# Tuning a nanobody against cytochrome c oxidase assembly factor 6

The site on cytochrome c oxidase assembly factor 6 poses a mixed chemical problem. A helix displays hydrophobic side chains right beside positively charged lysines, a nearby loop carries acidic groups, and a short strand offers backbone hydrogen bonds. A binder has to cover the greasy surface without leaving polar groups cut off from water and unpaired.

Target sequence: MGLFFADKKSGEAPNRKSREQCWESRDIFFKCLDNIKVIDPLDPEKGQEIKKNCGKEDQQFQKDCVASWVKYFKQKRPFDKKKAKILKQAKDEGAEVIQMSGYRK

Starting nanobody: DVQLVESGGGLVQAGGSLRLSCAASGFTFDTLYDYWGRQAPGKGREWVSGIFDDDGIIAYASSVKGRFTISRDNAKNTLYLQMNNLKPEDTALYYCAKVARRPDSSGRLRPVDYWGQGTQVTVSS

Co-folded model of the target and the binder:
């Protein structure tokens, strides 16, 4: 009962940074980047294009994730895209793909 | 000064085995993907096998499936390719490569490819 209103504004959503909500907002932003064919969201030459076409999604992503995670995911995206491209090409060429049992980094 | 140095090549009879090594030095940054490629005379480069650093997914070209095994020793910073049941068509210059996560001068991480010079494998019939 005492948790119903944490502050004066009953309509204000809690400032919640959960792993799942952060990931959802990240995926929405990255999907927008896919649509405009931007791989690296930290490329300074793409800044205005991203702001124009995906600015809302980027803002929600930054709201839903702590700043260190936003930086991490933006830095990681070019590598995830390259990995996906390598795997797709391998599978298209008939490669055998195996998850190595017990692998630890 | 980043270096990739392959070793373990040589002349071997068909049906034989070789183990290639790729020693990496000068890497102070994380990598994404380690792989072996090969180039036969008069042909383009062919991807052979790779291993992803983050989750250990391994891939093999169909031409080497069941005969070659990629592995990595992170403590020695060394990538291996065990090649069994070698065939004359495996004759090629074998090179290792890494895709690294390298910061540029502004601190932005970029994918950067590094290649070794290669080691020759010759399989006689």
């Amino acid at each position: 009962m005492g948790l119903f209103f944490a502050d004066k504004k009953s309509g204000e959503a809690p400032n919640r940074k959960s792993r799942e909500q952060c990931w959802e907002s990240r995926d929405i932003f990255f999907k927008c980047l896919d649509n405009i064919k931007v791989i690296d969201p930290l490329d300074p030459e793409k800044g205005q294009e991203i702001k124009k076409n995906c600015g809302k999604e980027d803002q929600q992503f930054q709201k839903d994730c702590v700043a260190s995670w936003v930086k991490y995911f933006k830095q990681k995206r070019p590598f995830d895209k390259k990995k996906a491209k390598i795997l797709k090409q391998a599978k298209d060429e008939g490669a055998e793909v195996i998850q190595m049992s017990g692998y630890r980094k | 000064d980043v270096q990739l140095v392959e070793s373990g090549g040589g002349l071997v009879q068909a049906g034989g085995s070789l183990r290639l090594s790729c020693a990496a030095s000068g890497f102070t940054f994380d990598t994404l993907y380690d792989y072996w490629g090969r180039q036969a005379p008069g042909k383009g480069r062919e991807w052979v096998s790779g291993i992803f650093d983050d989750d250990g997914i391994i891939a093999y070209a169909s031409s080497v499936k069941g005969r070659f095994t990629i592995s990595r020793d992170n403590a020695k910073n060394t990538l291996y390719l065990q090649m069994n049941n070698l065939k004359p068509e495996d004759t090629a210059l074998y090179y290792c490569a890494k895709v690294a996560r390298r910061p540029d001068s502004s601190g932005r991480l970029r994918p950067v490819d590094y290649w070794g010079q290669g080691t020759q494998v010759t399989v006689s019939s």

All structures and effects described here come from a structure prediction model, so real binding may differ. Residues are numbered sequentially along each chain, not by an antibody scheme. Target residues are always labelled as such, and all others belong to the binder.

At the start, all three binding loops (CDR1, CDR2 and CDR3) meet the target helix. CDR3 also reaches the acidic loop, while I58 and Y60 pair with the strand. Each step compares a variant with the baseline, the best design so far.

## 1. F52V and G56N

In the model, F52V with G56N likely disfavors complex formation, and strongly. In the baseline's CDR2, F52 rests against target K83, I86 and L87, while G56 skims target I98 to M100 and Y103. The variant has no reliable pose. Valine may cover too little of the helix, or asparagine may fit poorly where glycine sat. Neither swap is kept.

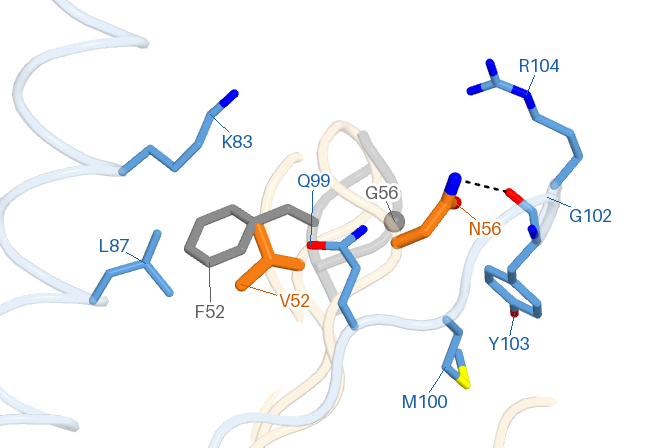
G56N and F52V near target K83, L87, Q99 and Y103, with old side chains gray, new ones orange and target residues blue. Each close-up shows one of several predicted models, with close polar atoms joined by dashes; the discussion ignores those that don't recur across predictions.

## 2. D53W and R110F

The predicted interface after D53W and R110F is plausibly less stable. In CDR2, W53 keeps a backbone hydrogen bond to target Y103 but trades the salt bridge with target K105 for packing on target M100. In CDR3, R110 only grazes target F79, whereas F110 lies against target D40 and P78. Y33 also shifts from target I86 to target K83. The new packing may not repay the lost charge pair, and the baseline stands.

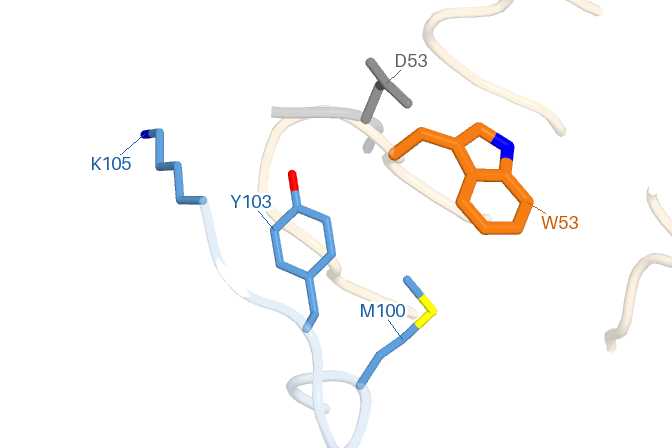
D53W beside target M100, Y103 and K105.

## 3. Y33H and R108K

When introduced into this binder, Y33H and R108K are predicted to impair binding severely. In the baseline, Y33 of CDR1 contacts target I86, and R108 of CDR3 forms salt bridges with target D40 and D43. The variant cannot be placed with confidence. Histidine offers a smaller ring and lysine lacks arginine's broad hydrogen-bonding head, so either could be responsible. Both are dropped.

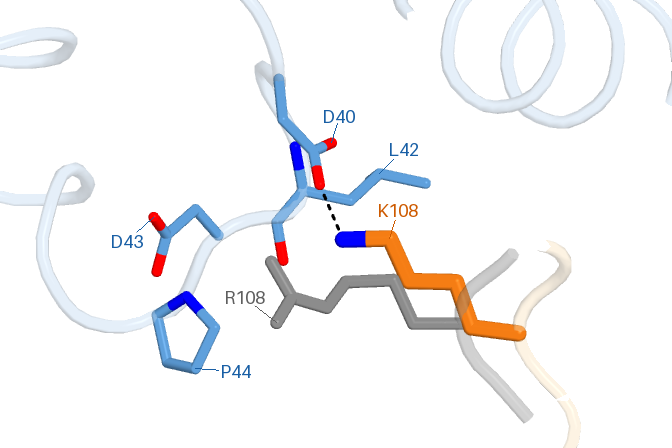
R108K with target D40, L42, D43 and P44.

## 4. Y33R and R110I

Y33R with R110I likely disfavors complex formation, by a wide computed margin. No dependable pose emerges to show what replaces the contact between Y33 and target I86. A charged arginine seems a poor partner for that hydrocarbon side chain, especially near the helix's lysines, although R110I may contribute. The baseline is unchanged.

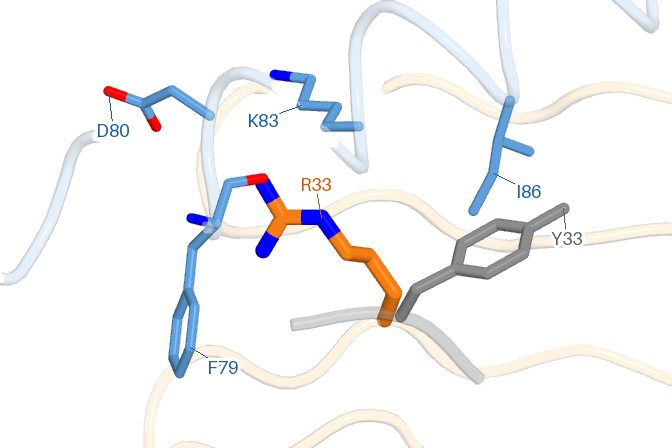
Y33R among target F79, D80, K83 and I86.

## 5. D55L and I57V

After D55L and I57V, the modelled interface is plausibly far less stable. In the baseline's CDR2, D55 pairs with the charge of target K83 and makes a backbone hydrogen bond to target Q99, while I57 touches the target only lightly. The new arrangement is uncertain. Leucine cannot form a salt bridge, making it the likelier culprit, but the pair does not isolate it. Neither swap is retained.

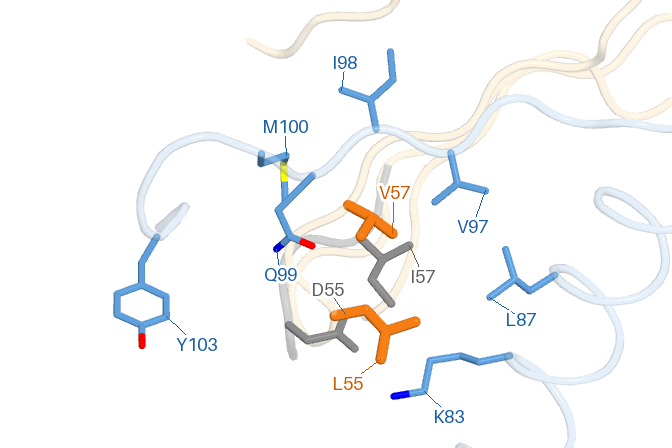
I57V and D55L near target K83, L87, V97 and Q99.

## 6. R108I and R110Y

Introducing R108I and R110Y is expected to impair binding. Isoleucine cannot reproduce the salt bridges from R108 to target D40 and D43, and tyrosine removes the nearby charge at position 110. The model settles on no trustworthy pose, so weaker attraction to the acidic loop is only an inference. The starting design remains the baseline.

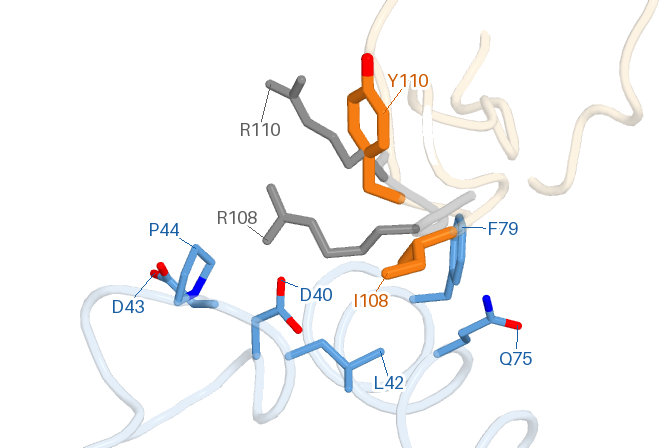
R108I and R110Y with target D40, L42, D43, Q75 and F79.

## 7. Y33F and R110K

Y33F with R110K likely disfavors complex formation in the prediction. Phenylalanine retains the kind of ring that meets target I86, and lysine retains the charge at a position that hardly reaches target F79. The old contacts do not explain the loss, and the new ones are too uncertain to read. Both swaps are set aside.

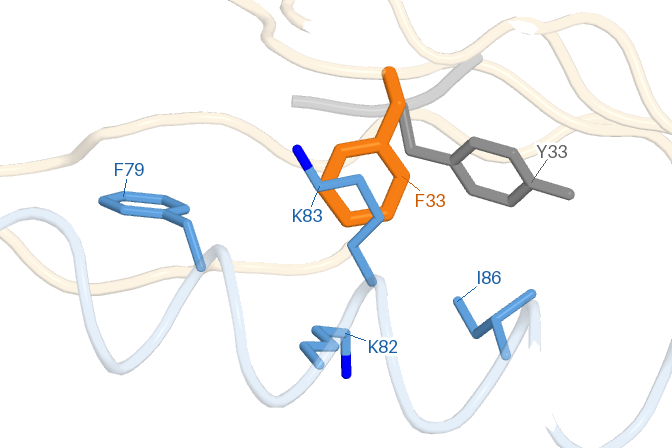
Y33F beside target F79, K82, K83 and I86.

## 8. I57T and V99I

The predicted interface after I57T and V99I is plausibly far more stable. Where I57 made only glancing contact, T57 settles against target Q99. In CDR3, I99 meets target K82 as valine did. Elsewhere, D54 gains packing against target K83, and D113 loses its salt bridge with target K82.

Threonine may suit the partly polar surroundings, and isoleucine's extra carbon may fill space better, but neither can be credited alone. Both enter the new baseline.

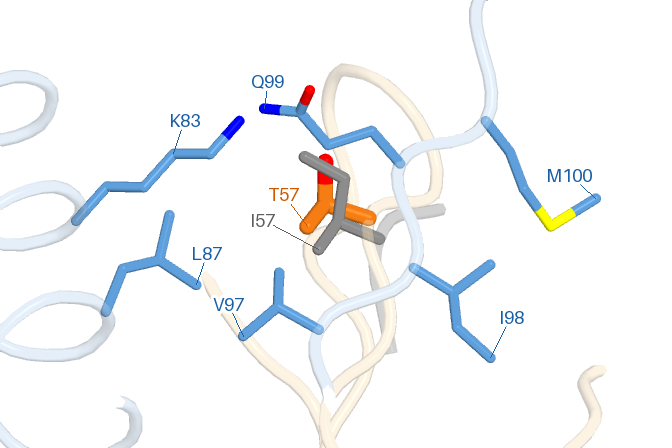
I57T with target K83, L87, V97, I98 and Q99.

## 9. I58D and R108V

In this binder, I58D and R108V are predicted to impair binding greatly. D58 in CDR2 preserves the backbone hydrogen bond with target I98 but puts a charge near that hydrophobic residue. V108 still touches target L42 but loses the salt bridges to target D40 and D43. R110 picks up target D40, apparently without making up the difference. The baseline stays.

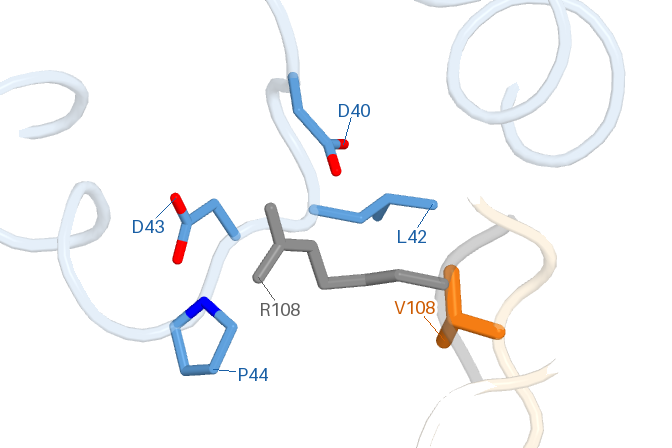
R108V near target D40, L42, D43 and P44.

## 10. D55Y and L109S

According to the model, D55Y with L109S likely disfavors complex formation to a large degree. The swaps remove both the charge that D55 offers target K83 and the CDR3 leucine lying against target Q75 and F79. Either loss could matter, and there is no credible pose to help separate them. Neither swap goes forward.

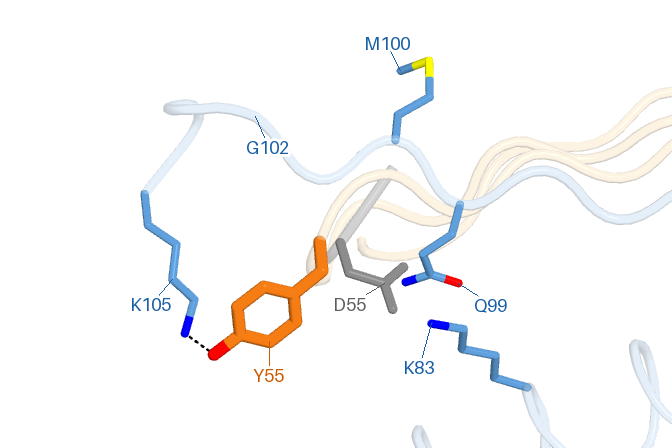
D55Y with target K83, Q99, M100 and K105.

## 11. F52W and D53I

With F52W and D53I, the computed interface is plausibly less stable. W52 meets target K83, I86 and L87 just as phenylalanine does, and position 53 has no lasting contact in either this baseline or the variant. However, L32 loses its packing on target K82, and D54 its packing on target K83. The larger ring may nudge its neighbors, or isoleucine may reshape the loop. The pair is dropped.

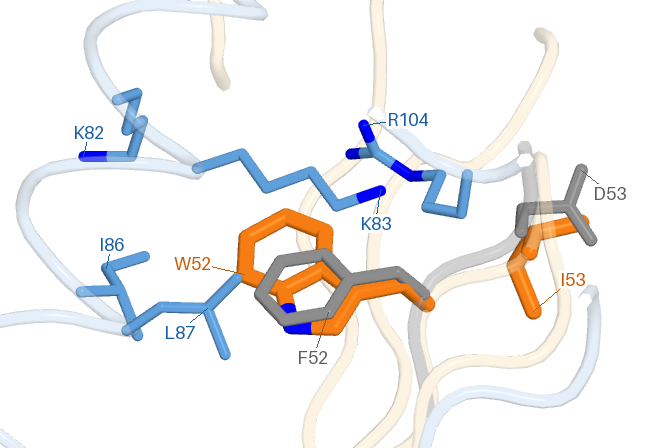
F52W and D53I near target K82, K83, I86 and L87.

## 12. L109I and R110L

Introducing L109I and R110L has essentially no effect on predicted binding. I109 keeps leucine's contacts with target Q75 and F79, and L110 remains at the margin, brushing target D40 and F79. This suggests that position 109 accepts a similar hydrophobic shape and that the charge at 110 is dispensable while R108 is present. The baseline is retained.

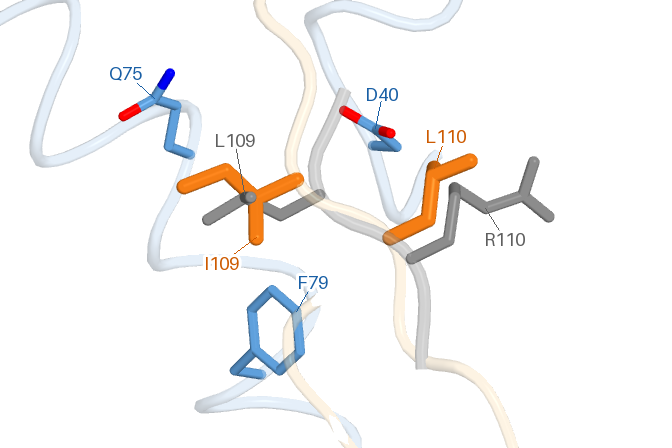
L109I and R110L beside target D40, Q75 and F79.

## 13. I58L and R110K

I58L with R110K likely disfavors formation of the modelled complex. L58 keeps the backbone bond to target I98, and K110 stays peripheral. The differences lie elsewhere: Y33 gains contact with target F79 and K82, while packing is lost between L32 and target K82, T57 and target Q99, and R108 and target D43. The binder may sit a little differently, though the cause is unclear. Neither swap is kept.

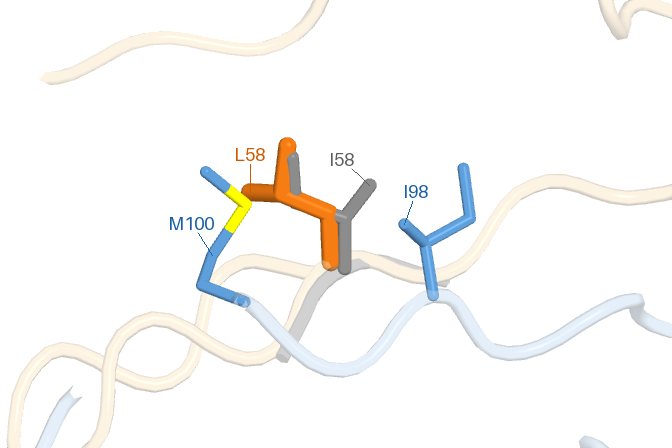
I58L with target I98 and M100.

## 14. D54L and R110Y

The predicted interface after D54L and R110Y is plausibly much less stable. In the baseline, D54 of CDR2 both lies against target K83 and forms a salt bridge with it, whereas R110 scarcely meets the target. The variant's pose is unresolved. Losing the acid is a reasonable explanation, but a cost from tyrosine cannot be excluded. The baseline holds.

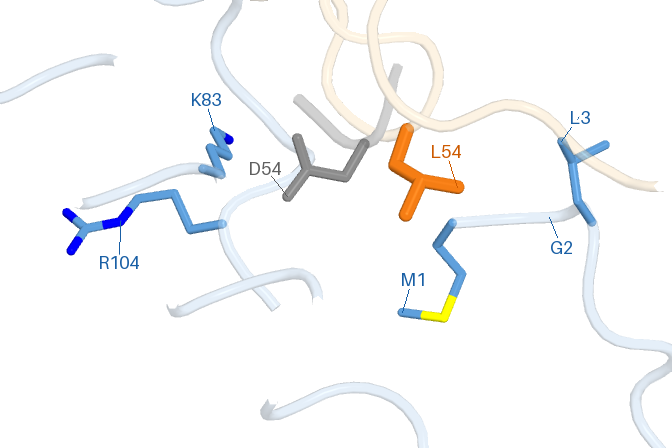
D54L near target M1, L3, K83 and R104.

## 15. L32F and I58M

When introduced together, L32F and I58M are predicted to improve binding. In CDR1, L32 reaches target F79 and K82, and F32 extends that coverage to target K83 and I86. M58 keeps the backbone bond with target I98 and adds packing against it, although T57 loses its contact with target Q99.

A broad ring can cover the hydrocarbon stems of lysines, and flexible methionine can mold itself to a strand. Either or both may explain the gain, and both join the baseline.

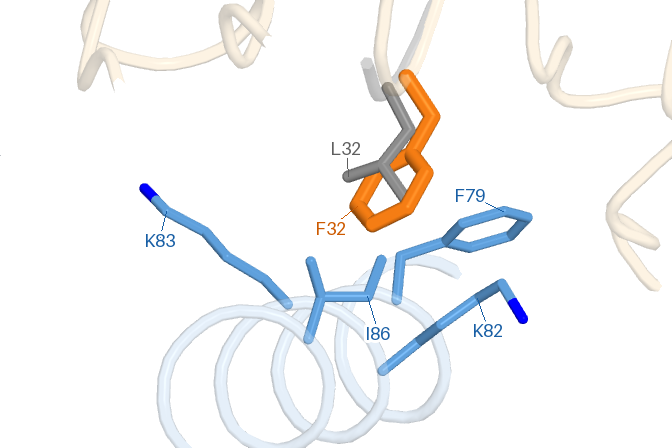
L32F with target F79, K82, K83 and I86.

## 16. D55A and R108N

In the prediction, D55A with R108N likely disfavors complex formation. A55 gives up the salt bridge to target K83 and makes no steady contact. N108 retains target L42 but loses target D40, D43 and P44. R110 again pairs with target D40, and new hydrogen bonds appear elsewhere, but these seem insufficient to offset the lost charge pairs and reduced packing by F32, D54 and M58. Both swaps are discarded.

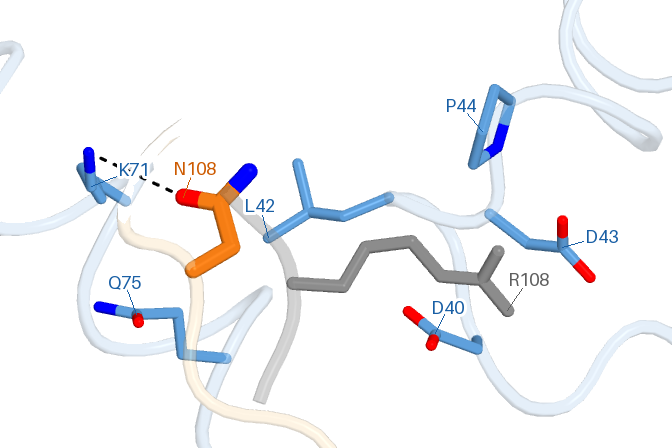
R108N among target D40, L42, D43, P44 and Q75.

## 17. T57D and R108H

After T57D and R108H, the modelled interface is plausibly less stable. D57 exchanges threonine's contact with target L87 for a salt bridge to target K83, packing on target Q99 and a hydrogen bond to the backbone of target M100. H108, probably uncharged, keeps only target L42, leaving R110 to pair with target D40. Losses at the acidic loop could mask a useful D57, but that swap is not tested alone. The baseline is unchanged.

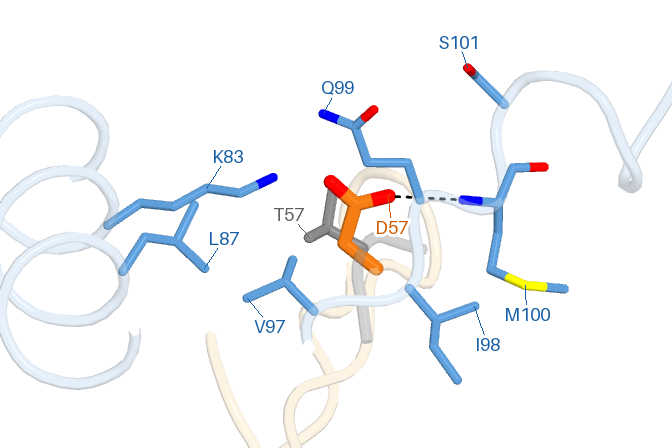
T57D beside target K83, L87, Q99 and M100.

## 18. F32Y and D54W

Placed in this binder, F32Y and D54W are expected to impair binding sharply. Y32 hydrogen-bonds to the backbone of target F79 and K83 but no longer covers target K82 and I86. W54 lies against target Y72 and K76, and the salt bridge from this position to target K83 is gone. Those losses seem to outweigh any relief from removing an acid near target D80. Neither swap is kept.

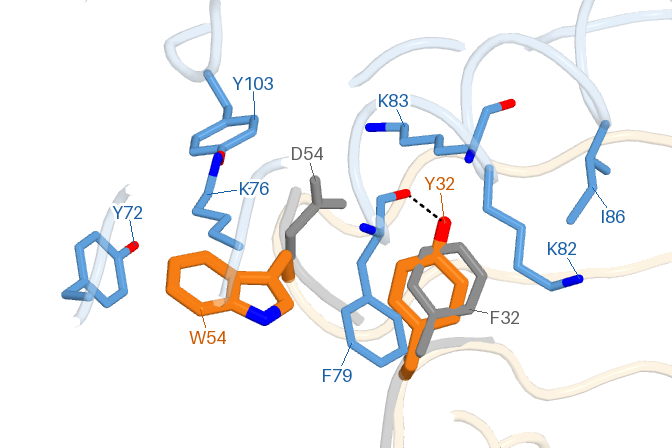
F32Y and D54W with target Y72, K76, F79, K82, K83 and I86.

## The resulting design

The best design overall comes from step 15. It carries L32F, I57T, I58M and V99I, ranks far above the start and has a confidently predicted interface.

Final sequence: DVQLVESGGGLVQAGGSLRLSCAASGFTFDTFYDYWGRQAPGKGREWVSGIFDDDGTMAYASSVKGRFTISRDNAKNTLYLQMNNLKPEDTALYYCAKIARRPDSSGRLRPVDYWGQGTQVTVSS

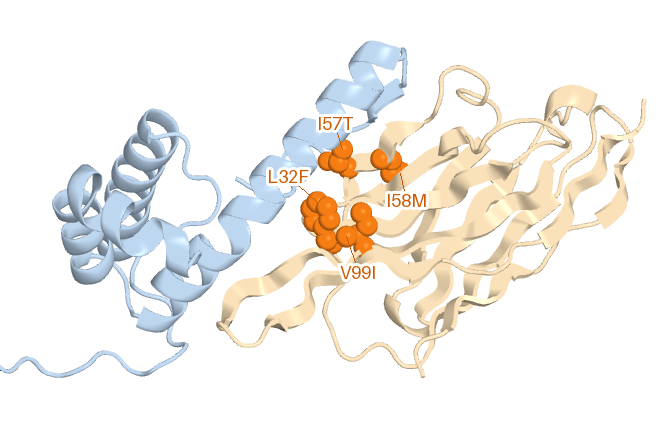
The whole final complex, with the target pale blue, the binder pale orange and side chains that differ from the start as orange spheres.

## What this target wants from a binder

Because the swaps come in pairs, preferences at single positions are inferences. Along the helix, from target F79 to L87, the predictions favor hydrophobic cover from F32, Y33 and F52, supported by leucine or isoleucine at 109. Along the target strand, they favor backbone pairing through positions 58 and 60, with methionine at 58 also packing on target I98. Threonine at 57 and isoleucine at 99 are favored as a pair.

The predictions also favor matched charges: aspartates at 54 and 55 for target K83, and arginine at 108 for target D40 and D43. Every variant that replaces one of these ranks lower, whereas peripheral position 110 can lose its charge in at least one pairing.

The changes to avoid, on this computed evidence, are removing those charged partners, shrinking or enlarging the ring at 52, replacing the tyrosine at 33 and putting an acid at 58. The predictions favor added packing that leaves the salt bridges to target K83 and the acidic loop in place.